# Pairing Charge and Grease: A Nanobody on a Nuclease-like Domain

How does one small binding surface satisfy acids, bases and aromatic rings that lie side by side? That is the problem posed by the target, a phage-Barnase-EndoU-ColicinE5/D-RelE like nuclease 3 domain-containing protein from a Microgenomates group bacterium. The binder is a nanobody, a single antibody domain that makes contact mainly through three loops, CDR1 to CDR3. Every structure here is computed, and every outcome is a predicted change in binding, not a measured one.

Target sequence: MHLLKGAAKDFFKKNKYVYSPTFRKEKIFLNSKGINHLFYKGSRSGRNLKEVQTRIKLLPRAITLLKLMPIAQEEDFYIQDKVKYKFWAFEGVVKGKKIKVIVRQIGNGNKHFWSVIPSWRKNRFGIVNSRKKLSKT

Starting nanobody sequence: QVQLVESGGGLVQPGGRLRLSCAASGFIFRKMDRQWYRQSPGTERELVAAIDGSGGSTDYGDSVKGRFTISRDNAKTTVYLEMNSLKPEDTATYYCSADRFSLDYWGRGTQVTVSS

Predicted starting complex, target first:
Amino acid sequence: MHLLKGAAKDFFKKNKYVYSPTFRKEKIFLNSKGINHLFYKGSRSGRNLKEVQTRIKLLPRAITLLKLMPIAQEEDFYIQDKVKYKFWAFEGVVKGKKIKVIVRQIGNGNKHFWSVIPSWRKNRFGIVNSRKKLSKT
Amino acid sequence: QVQLVESGGGLVQPGGRLRLSCAASGFIFRKMDRQWYRQSPGTERELVAAIDGSGGSTDYGDSVKGRFTISRDNAKTTVYLEMNSLKPEDTATYYCSADRFSLDYWGRGTQVTVSS
């Protein structure tokens, strides 16, 4: 895990932001919030090693997708303690892999990279992290 | 803080029925995708039912199709699992979950025991 944190930090140092046509070429920052979410789910639950490796491997594809997509496929928000947390989801195929990239904005702050997920991880019904077939047999 | 709380579990005879509820509290998206999972001791957690954020699409595990129905009430941020024709193999801890935008939340679970 320590080596993976170093790799993520190095990638973010080399790619501090990206422009997206969706936001009229506003900067989308790759910052500590995105790094932290690669390793932790919001409740301090650590992600497993394989999940972290997969997400880090997809980071270059995430950059490419954000640069190319003119519109997000989904957007929504929630409010916590009078602060708005807004999210955008982008889906596409990059270098033969279908991925989903999430961008977040907290209040009036800068937009930042939040997550990258292989699309196989979610089906059309929102099922996540199940690597095993649903089966009773 | 988002919290999911399951209720409605219990002991029931084979052929019986139960209705599970999962209420969400905190700052959750109205259009969260919701799921029910179950786990028996010594087994891996399995998906039982799923309903998307719009409420238009549902899916079920093969072993429960035709017997279980998932539904949602977005006004109460609650998801339900109607369980009919219960069998001993349905005995498990049932967990609800919610997810959107790479944010996922899990309940503590409620026990369902099907035994004569």
């Amino acid at each position: 895990m320590h080596l993976l944190k170093g790799a993520a930090k190095d990638f973010f140092k080399k790619n501090k932001y990206v422009y997206s046509p969706t936001f009229r070429k506003e900067k989308i920052f790759l910052n500590s919030k995105g790094i932290n979410h690669l390793f932790y789910k919001g409740s301090r639950s650590g992600r497993n090693l394989k999940e972290v490796q997969t997400r880090i491997k997809l980071l270059p594809r995430a950059i490419t997708l954000l640069k190319l997509m003119p519109i997000a496929q989904e957007e929504d928000f929630y409010i916590q303690d009078k602060v708005k947390y807004k999210f955008w989801a982008f889906e596409g195929v990059v270098k033969g892999k279908k991925i989903k990239v999430i961008v977040r904005q907290i209040g009036n702050g800068n937009k930042h990279f939040w997550s990258v997920i292989p699309s196989w991880r979610k089906n059309r019904f929102g099922i996540v992290n199940s690597r095993k077939k649903l089966s009773k047999t | 803080q988002v919290q999911l709380v399951e209720s409605g579990g219990g002991l029931v005879q084979p052929g019986g029925r139960l209705r599970l509820s999962c209420a969400a509290s905190g700052f959750i998206f109205r259009k969260m995708d919701r799921q029910w999972y179950r786990q028996s001791p010594g087994t891996e957690r399995e998906l039982v039912a799923a309903i998307d954020g719009s409420g238009g699409s549902t899916d079920y595990g093969d072993s429960v199709k035709g017997r279980f129905t998932i539904s949602r009430d977005n006004a109460k941020t609650t998801v339900y699992l109607e369980m009919n024709s219960l069998k001993p193999e349905d005995t498990a801890t049932y967990y609800c979950s919610a997810d959107r935008f790479s944010l996922d939340y899990w309940g503590r679970g409620t026990q369902v025991t099907v035994s004569s």

Numbering runs sequentially along each chain, so it is not a standard antibody scheme. On the target, the acids E74, E75 and D76 sit on strands near the aromatic residues F77, Y78 and F87. The bases K41, R47 and R55 lie elsewhere in the site, with H37, and F125 projects from a loop. In the starting nanobody, CDR1 residues F27 and F29 lie against the strands. In CDR3, R100 pairs with E74 and D76, F101 fills an apolar patch, and S102, L103 and D104 continue across the surface.

## 1. S102P/L103Q

What if two neighbors in CDR3 change together? In the starting design, S102 makes a backbone H-bond to target H37 and an H-bond to S115, while L103 packs against F87 and W114. The mutant puts a rigid proline at the first position and a polar amide at the second.

The pair is predicted to be strongly deleterious, and the starting design stays the current lead. The model cannot place this mutant reliably, so no new contacts can be read. Proline may restrict the backbone just where it reaches H37, but the two substitutions are not separated.

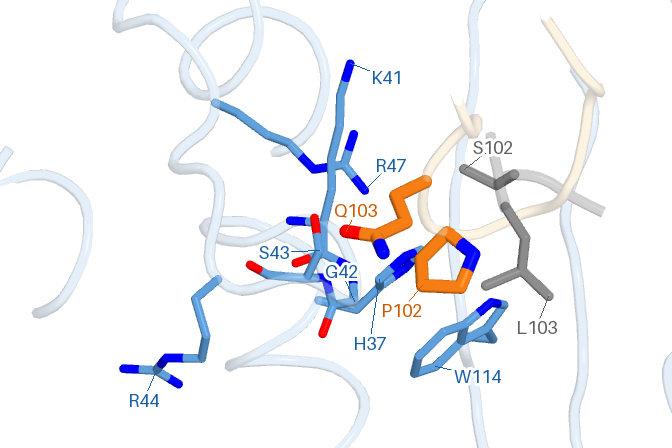
S102P and L103Q laid onto the earlier design's pose, with target residues H37, K41, G42, S43, R44, R47 and W114; old side chains are gray, new ones orange and the target's blue. These views use one predicted model apiece and draw its polar contacts as dashes; some don't hold up in repeat predictions, and the text doesn't count them.

## 2. S57A/D99L/F101Y

Can F101 take on a hydroxyl while two quieter positions also change? F101 in CDR3 packs on target residues E74, E75, D76, F87, A89 and I102, and its backbone H-bonds to W114. S57 in CDR2 and D99 in CDR3 have no lasting contact with the target.

This combination, too, is predicted to be strongly deleterious, so the lead does not change. No dependable interface emerges from the model. A polar hydroxyl in F101's largely apolar pocket is one plausible cause, though either partner could contribute.

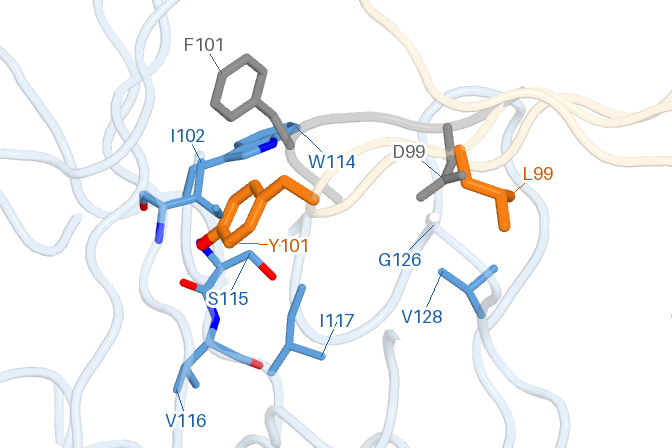
F101Y and D99L laid onto the earlier design's pose, with target residues I102, W114, S115, V116, I117, G126 and V128.

## 3. F27Y/D33S/R100V

What follows when CDR1 gains a tyrosine and a serine while CDR3 gives up its arginine? F27 packs on target I79 and Q80, D33 has no steady partner, and R100 forms salt bridges with E74 and D76.

The mutant is predicted to be neutral, and the starting design remains the current lead. Y27 packs on Y78 and Q80, S33 packs on F125 and H-bonds to its backbone, and V100 touches nothing steadily. The pose shifts: the nanobody's R30 now forms a salt bridge with D76, while the backbone H-bonds from F101 to W114 and from S102 to H37 disappear. R30's positive charge may partly stand in for that of R100.

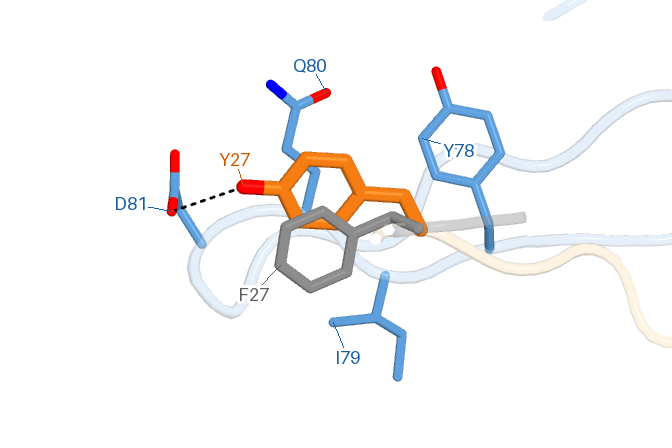
F27Y in CDR1, with target residues Y78, I79, Q80 and D81.

## 4. G53W/D99T/S102D

Could an acid at position 102 suit the basic side of the site? The mutant makes that substitution along with G53W in CDR2 and D99T in CDR3. Neither G53 nor D99 has a steady target contact; S102 bonds to H37 and S115.

The set is predicted to be beneficial and becomes the current lead. D102 keeps both H-bonds, adds salt bridges with target R47 and R55, and packs on H37, S115 and I117. W53 and T99 only graze E74 and F125. The new charge pairing is the likeliest contributor, but the three substitutions arrive together and the pose moves.

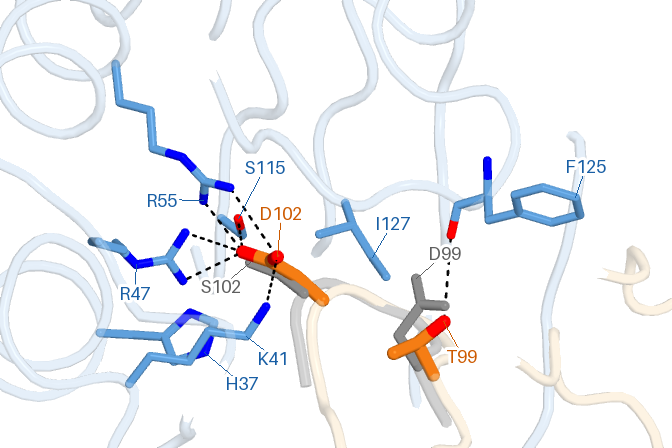
S102D and D99T in CDR3, with target residues H37, K41, R47, R55, S115, F125 and I127.

## 5. F29L

Does position 29 in CDR1 need an aromatic ring? F29 packs on target D76, F77, Y78 and F87. Leucine stays apolar but is smaller.

F29L is predicted to be beneficial, and the current lead now carries it. L29 still packs on D76, F77 and Y78, but no longer on F87. As the pose shifts, D59 gains packing on F125, while L103 loses W114 and D104 loses K41. Leucine may simply fit better here, since the contact list by itself shows no clear advantage.

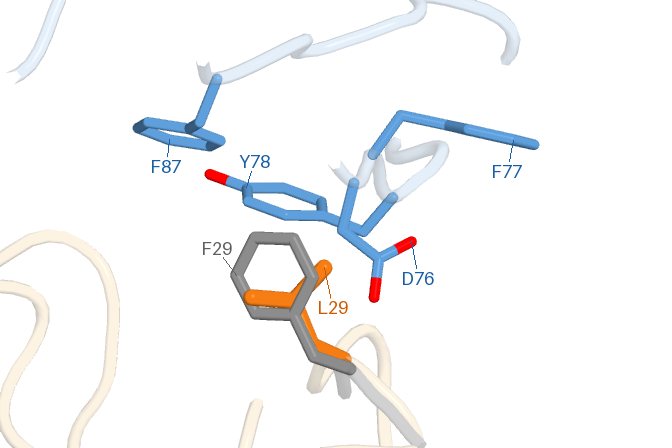
F29L in CDR1, with target residues D76, F77, Y78 and F87.

## 6. L29I/D52T/D102R

What if the acid at 102 becomes a base, alongside two changes elsewhere? D102 holds salt bridges with target R47 and R55, plus its contacts with H37, S115 and I117. L29 packs on D76, F77 and Y78, and D52 in CDR2 packs on F125.

The prediction is strongly deleterious, leaving the lead as it was. The model settles on no trustworthy arrangement. Arginine at 102 would set positive charge against R47 and R55, a likely source of repulsion, although L29I and D52T may also matter.

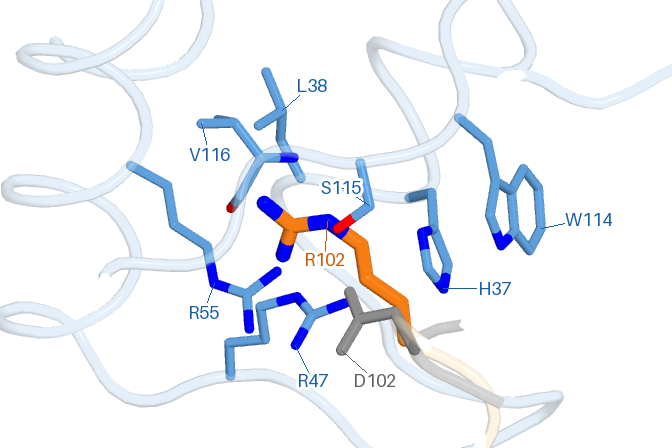
D102R laid onto the earlier design's pose, with target residues H37, L38, R47, R55, W114, S115 and V116.

## 7. F27L

If leucine serves at position 29, does it also serve at 27? In the current lead, F27 packs on target Y78 and Q80.

Here the substitution is predicted to be deleterious, and F27 is retained. L27 finds no steady contact. The pose shifts, I28 picks up packing on Y78, and A50 in CDR2 lets go of F125. The lost contact at 27 probably costs more than I28 recovers.

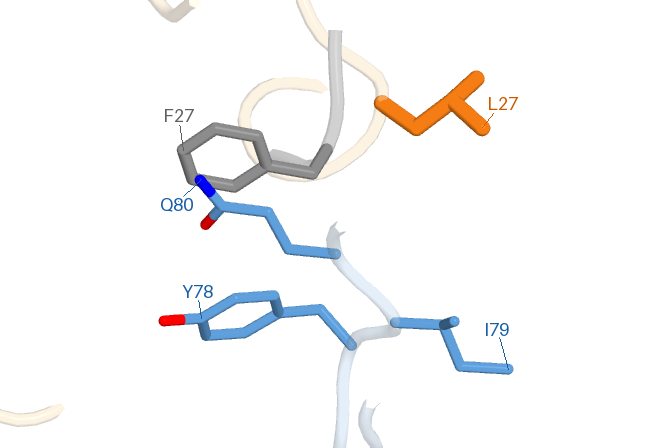
F27L in CDR1, with target residues Y78, I79 and Q80.

## 8. L29V/D102K/L103M

How does lysine fare at 102, joined by two apolar swaps? D102 pairs with target R47 and R55, L29 packs on D76, F77 and Y78, and L103 packs on F87.

This mutant is predicted to be strongly deleterious; the lead stands. Its interface cannot be modelled with confidence. Lysine, like arginine, would bring positive charge to a basic patch, which may explain the loss, but L29V and L103M are not tested apart from it.

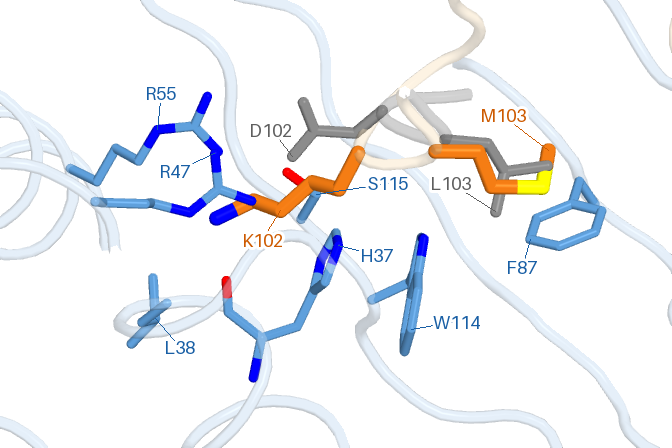
D102K and L103M laid onto the earlier design's pose, with target residues H37, L38, R47, R55, F87, W114 and S115.

## 9. L103D

Would a second acid, right beside D102, find partners of its own? L103 packs on target F87.

It does find them, yet L103D is predicted to be deleterious and is not carried forward. D103 packs on H37 and G42, H-bonds to H37 and to the backbone of G42, and leaves F87. With the shifted pose, D102 gains a backbone H-bond to R47 and D104 packs on K41, but F101 loses E74, E75 and A89. The new polar contacts may not repay the apolar packing given up.

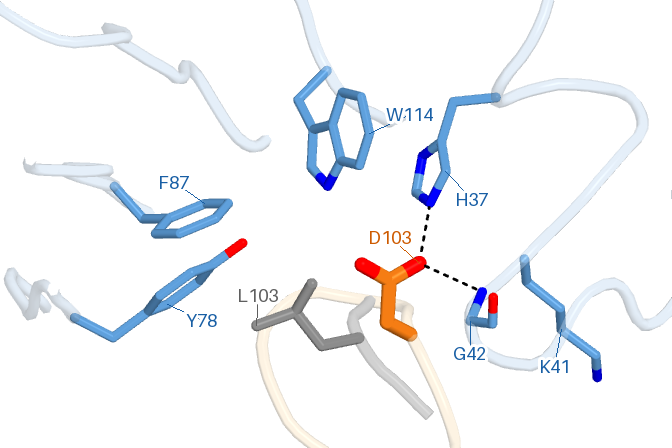
L103D in CDR3, with target residues H37, K41, G42, Y78, F87 and W114.

## 10. F101K/D102L

What happens if the apolar and acidic neighbors are replaced by a base and an apolar residue? F101 packs on target E74, E75, D76, F87, A89 and I102 and makes a backbone H-bond to W114. D102 pairs with R47 and R55.

The double substitution is predicted to be strongly deleterious, and the lead is unchanged. Once more the modelled pose is too uncertain to read. Leucine cannot form D102's salt bridges, and lysine puts a charge where a ring packed; the two effects cannot be told apart.

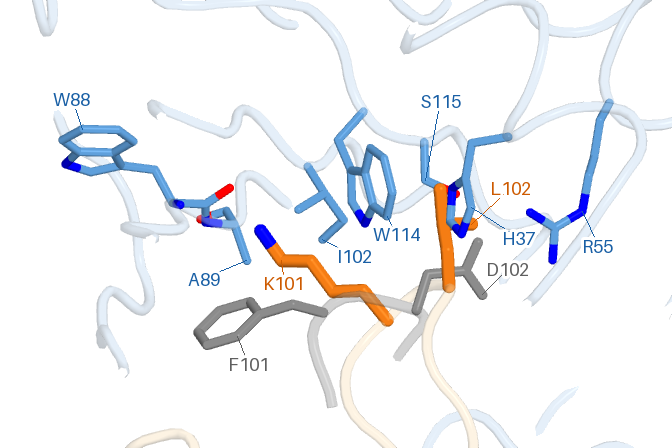
D102L and F101K laid onto the earlier design's pose, with target residues H37, R55, W88, A89, I102, W114 and S115.

## 11. R100Y

Can a tyrosine do R100's work? The arginine forms salt bridges with target E74 and D76, and aromatic neighbors lie close by.

R100Y is predicted to be strongly deleterious, so R100 stays. Y100 does H-bond to D76 and pack on D76, Y78 and F87, and K31 packs on D76. L29, however, loses D76 and F77 in the shifted pose. A neutral side chain cannot replace the charge pairing with two acids, which is the probable cost.

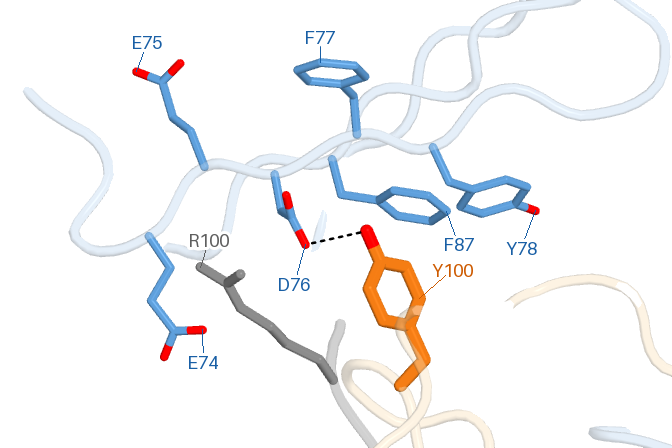
R100Y in CDR3, with target residues E74, E75, D76, F77, Y78 and F87.

## 12. L103N

Is a polar but uncharged residue acceptable at 103? L103 packs on target F87 in the current lead.

L103N is predicted to be deleterious, and leucine remains. N103 packs on F87 and W114 and H-bonds to W114, while R100 adds packing on D76. In return, L29 loses F77 and Y78 as the pose moves. That disturbance in CDR1 may outweigh the local gains.

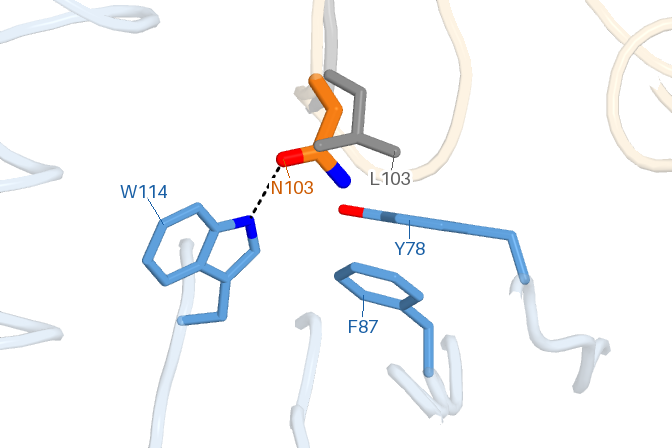
L103N in CDR3, with target residues Y78, F87 and W114.

## 13. K31N

Does the lysine at position 31 in CDR1 earn its place? It only skims target D76.

K31N is predicted to be beneficial and joins the current lead. N31 touches D76 just as lightly, and the pose shifts. The contacts do not explain the gain; judged by charge alone, losing a lysine near an acid might even look unfavorable.

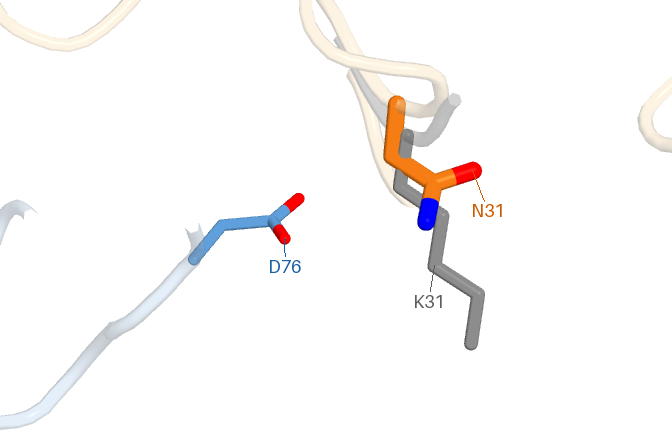
K31N in CDR1, with target residue D76.

## 14. L29F/N31E/T58W

What if the ring returns at 29, with an acid at 31 and a tryptophan at 58 in CDR2? L29 packs on target D76, F77 and Y78, N31 grazes D76, and T58 has no steady contact.

Together they are predicted to be strongly deleterious, and none is kept. F29 packs on D76, F77, Y78 and F87, but E31 and W58 hold nothing steadily. I28 gains Y78 while F27 loses Y78 and Q80. An acid near D76 may add repulsion, though the trio leaves the cause open.

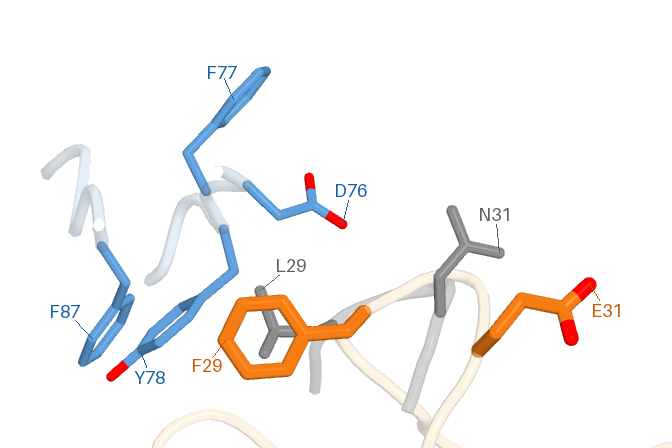
L29F and N31E in CDR1, with target residues D76, F77, Y78 and F87.

## 15. F27V/D104E

Can position 27 shrink while the acid at 104 grows longer? F27 packs on target Y78 and Q80; D104 scarcely meets K41.

The pair is predicted to be beneficial and becomes the current lead. V27 keeps both of its predecessor's contacts, and E104 forms a salt bridge with K41. The pose shifts and W53 loses an H-bond to E74. The added charge pair is a reasonable explanation, but F27V is not isolated from it.

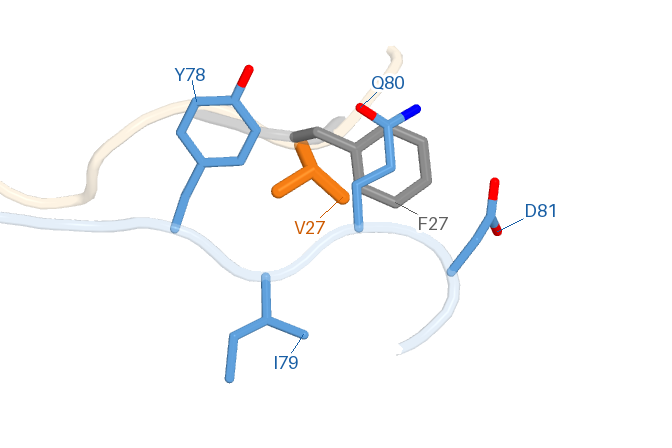
F27V in CDR1, with target residues Y78, I79, Q80 and D81.

## Where does the lead end up?

The last lead is the overall best, and relative to the start it is predicted to be strongly beneficial. It carries F27V, F29L, K31N, G53W, D99T, S102D and D104E.

Final nanobody sequence: QVQLVESGGGLVQPGGRLRLSCAASGVILRNMDRQWYRQSPGTERELVAAIDWSGGSTDYGDSVKGRFTISRDNAKTTVYLEMNSLKPEDTATYYCSATRFDLEYWGRGTQVTVSS

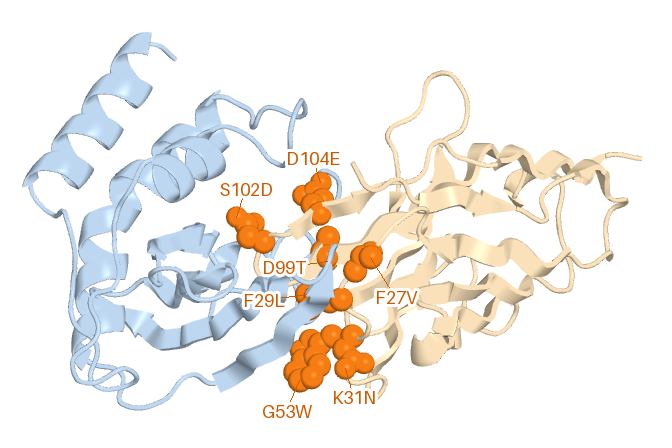
The whole final complex, with the target pale blue, the binder pale orange, and the side chains that differ from the start shown as orange spheres.

## What does this target want from a binder?

The predictions favor a CDR3 whose charges mirror the target's. R100 faces the acids E74 and D76, and its replacement by tyrosine alone is costly; valine is tolerated only in a mutant where R30 takes up D76. Position 102 favors an acid facing R47 and R55. Proline, arginine, lysine and leucine there all accompany strong predicted losses, though always with other substitutions. An acid at 104 can reach K41, and glutamate looks promising.

Between these charges, the predictions favor apolar side chains. F101 has the broadest packing, and both mutants that alter it fare badly, again in combination. Leucine suits 103 better than aspartate or asparagine, each tested alone, even though both form new H-bonds.

In CDR1, leucine is favored over phenylalanine at 29, while isoleucine and valine remain unresolved because they were tried only in company. At 27, keeping contact with Y78 and Q80 seems to matter more than bulk: valine keeps it, and leucine does not. Asparagine is favored over lysine at 31 for reasons the contacts do not show.

What to avoid, then, is positive charge facing R47 and R55, loss of the positive charge facing E74 and D76, and polar replacements at 103. A new H-bond is no guarantee of improvement if the surrounding packing is lost.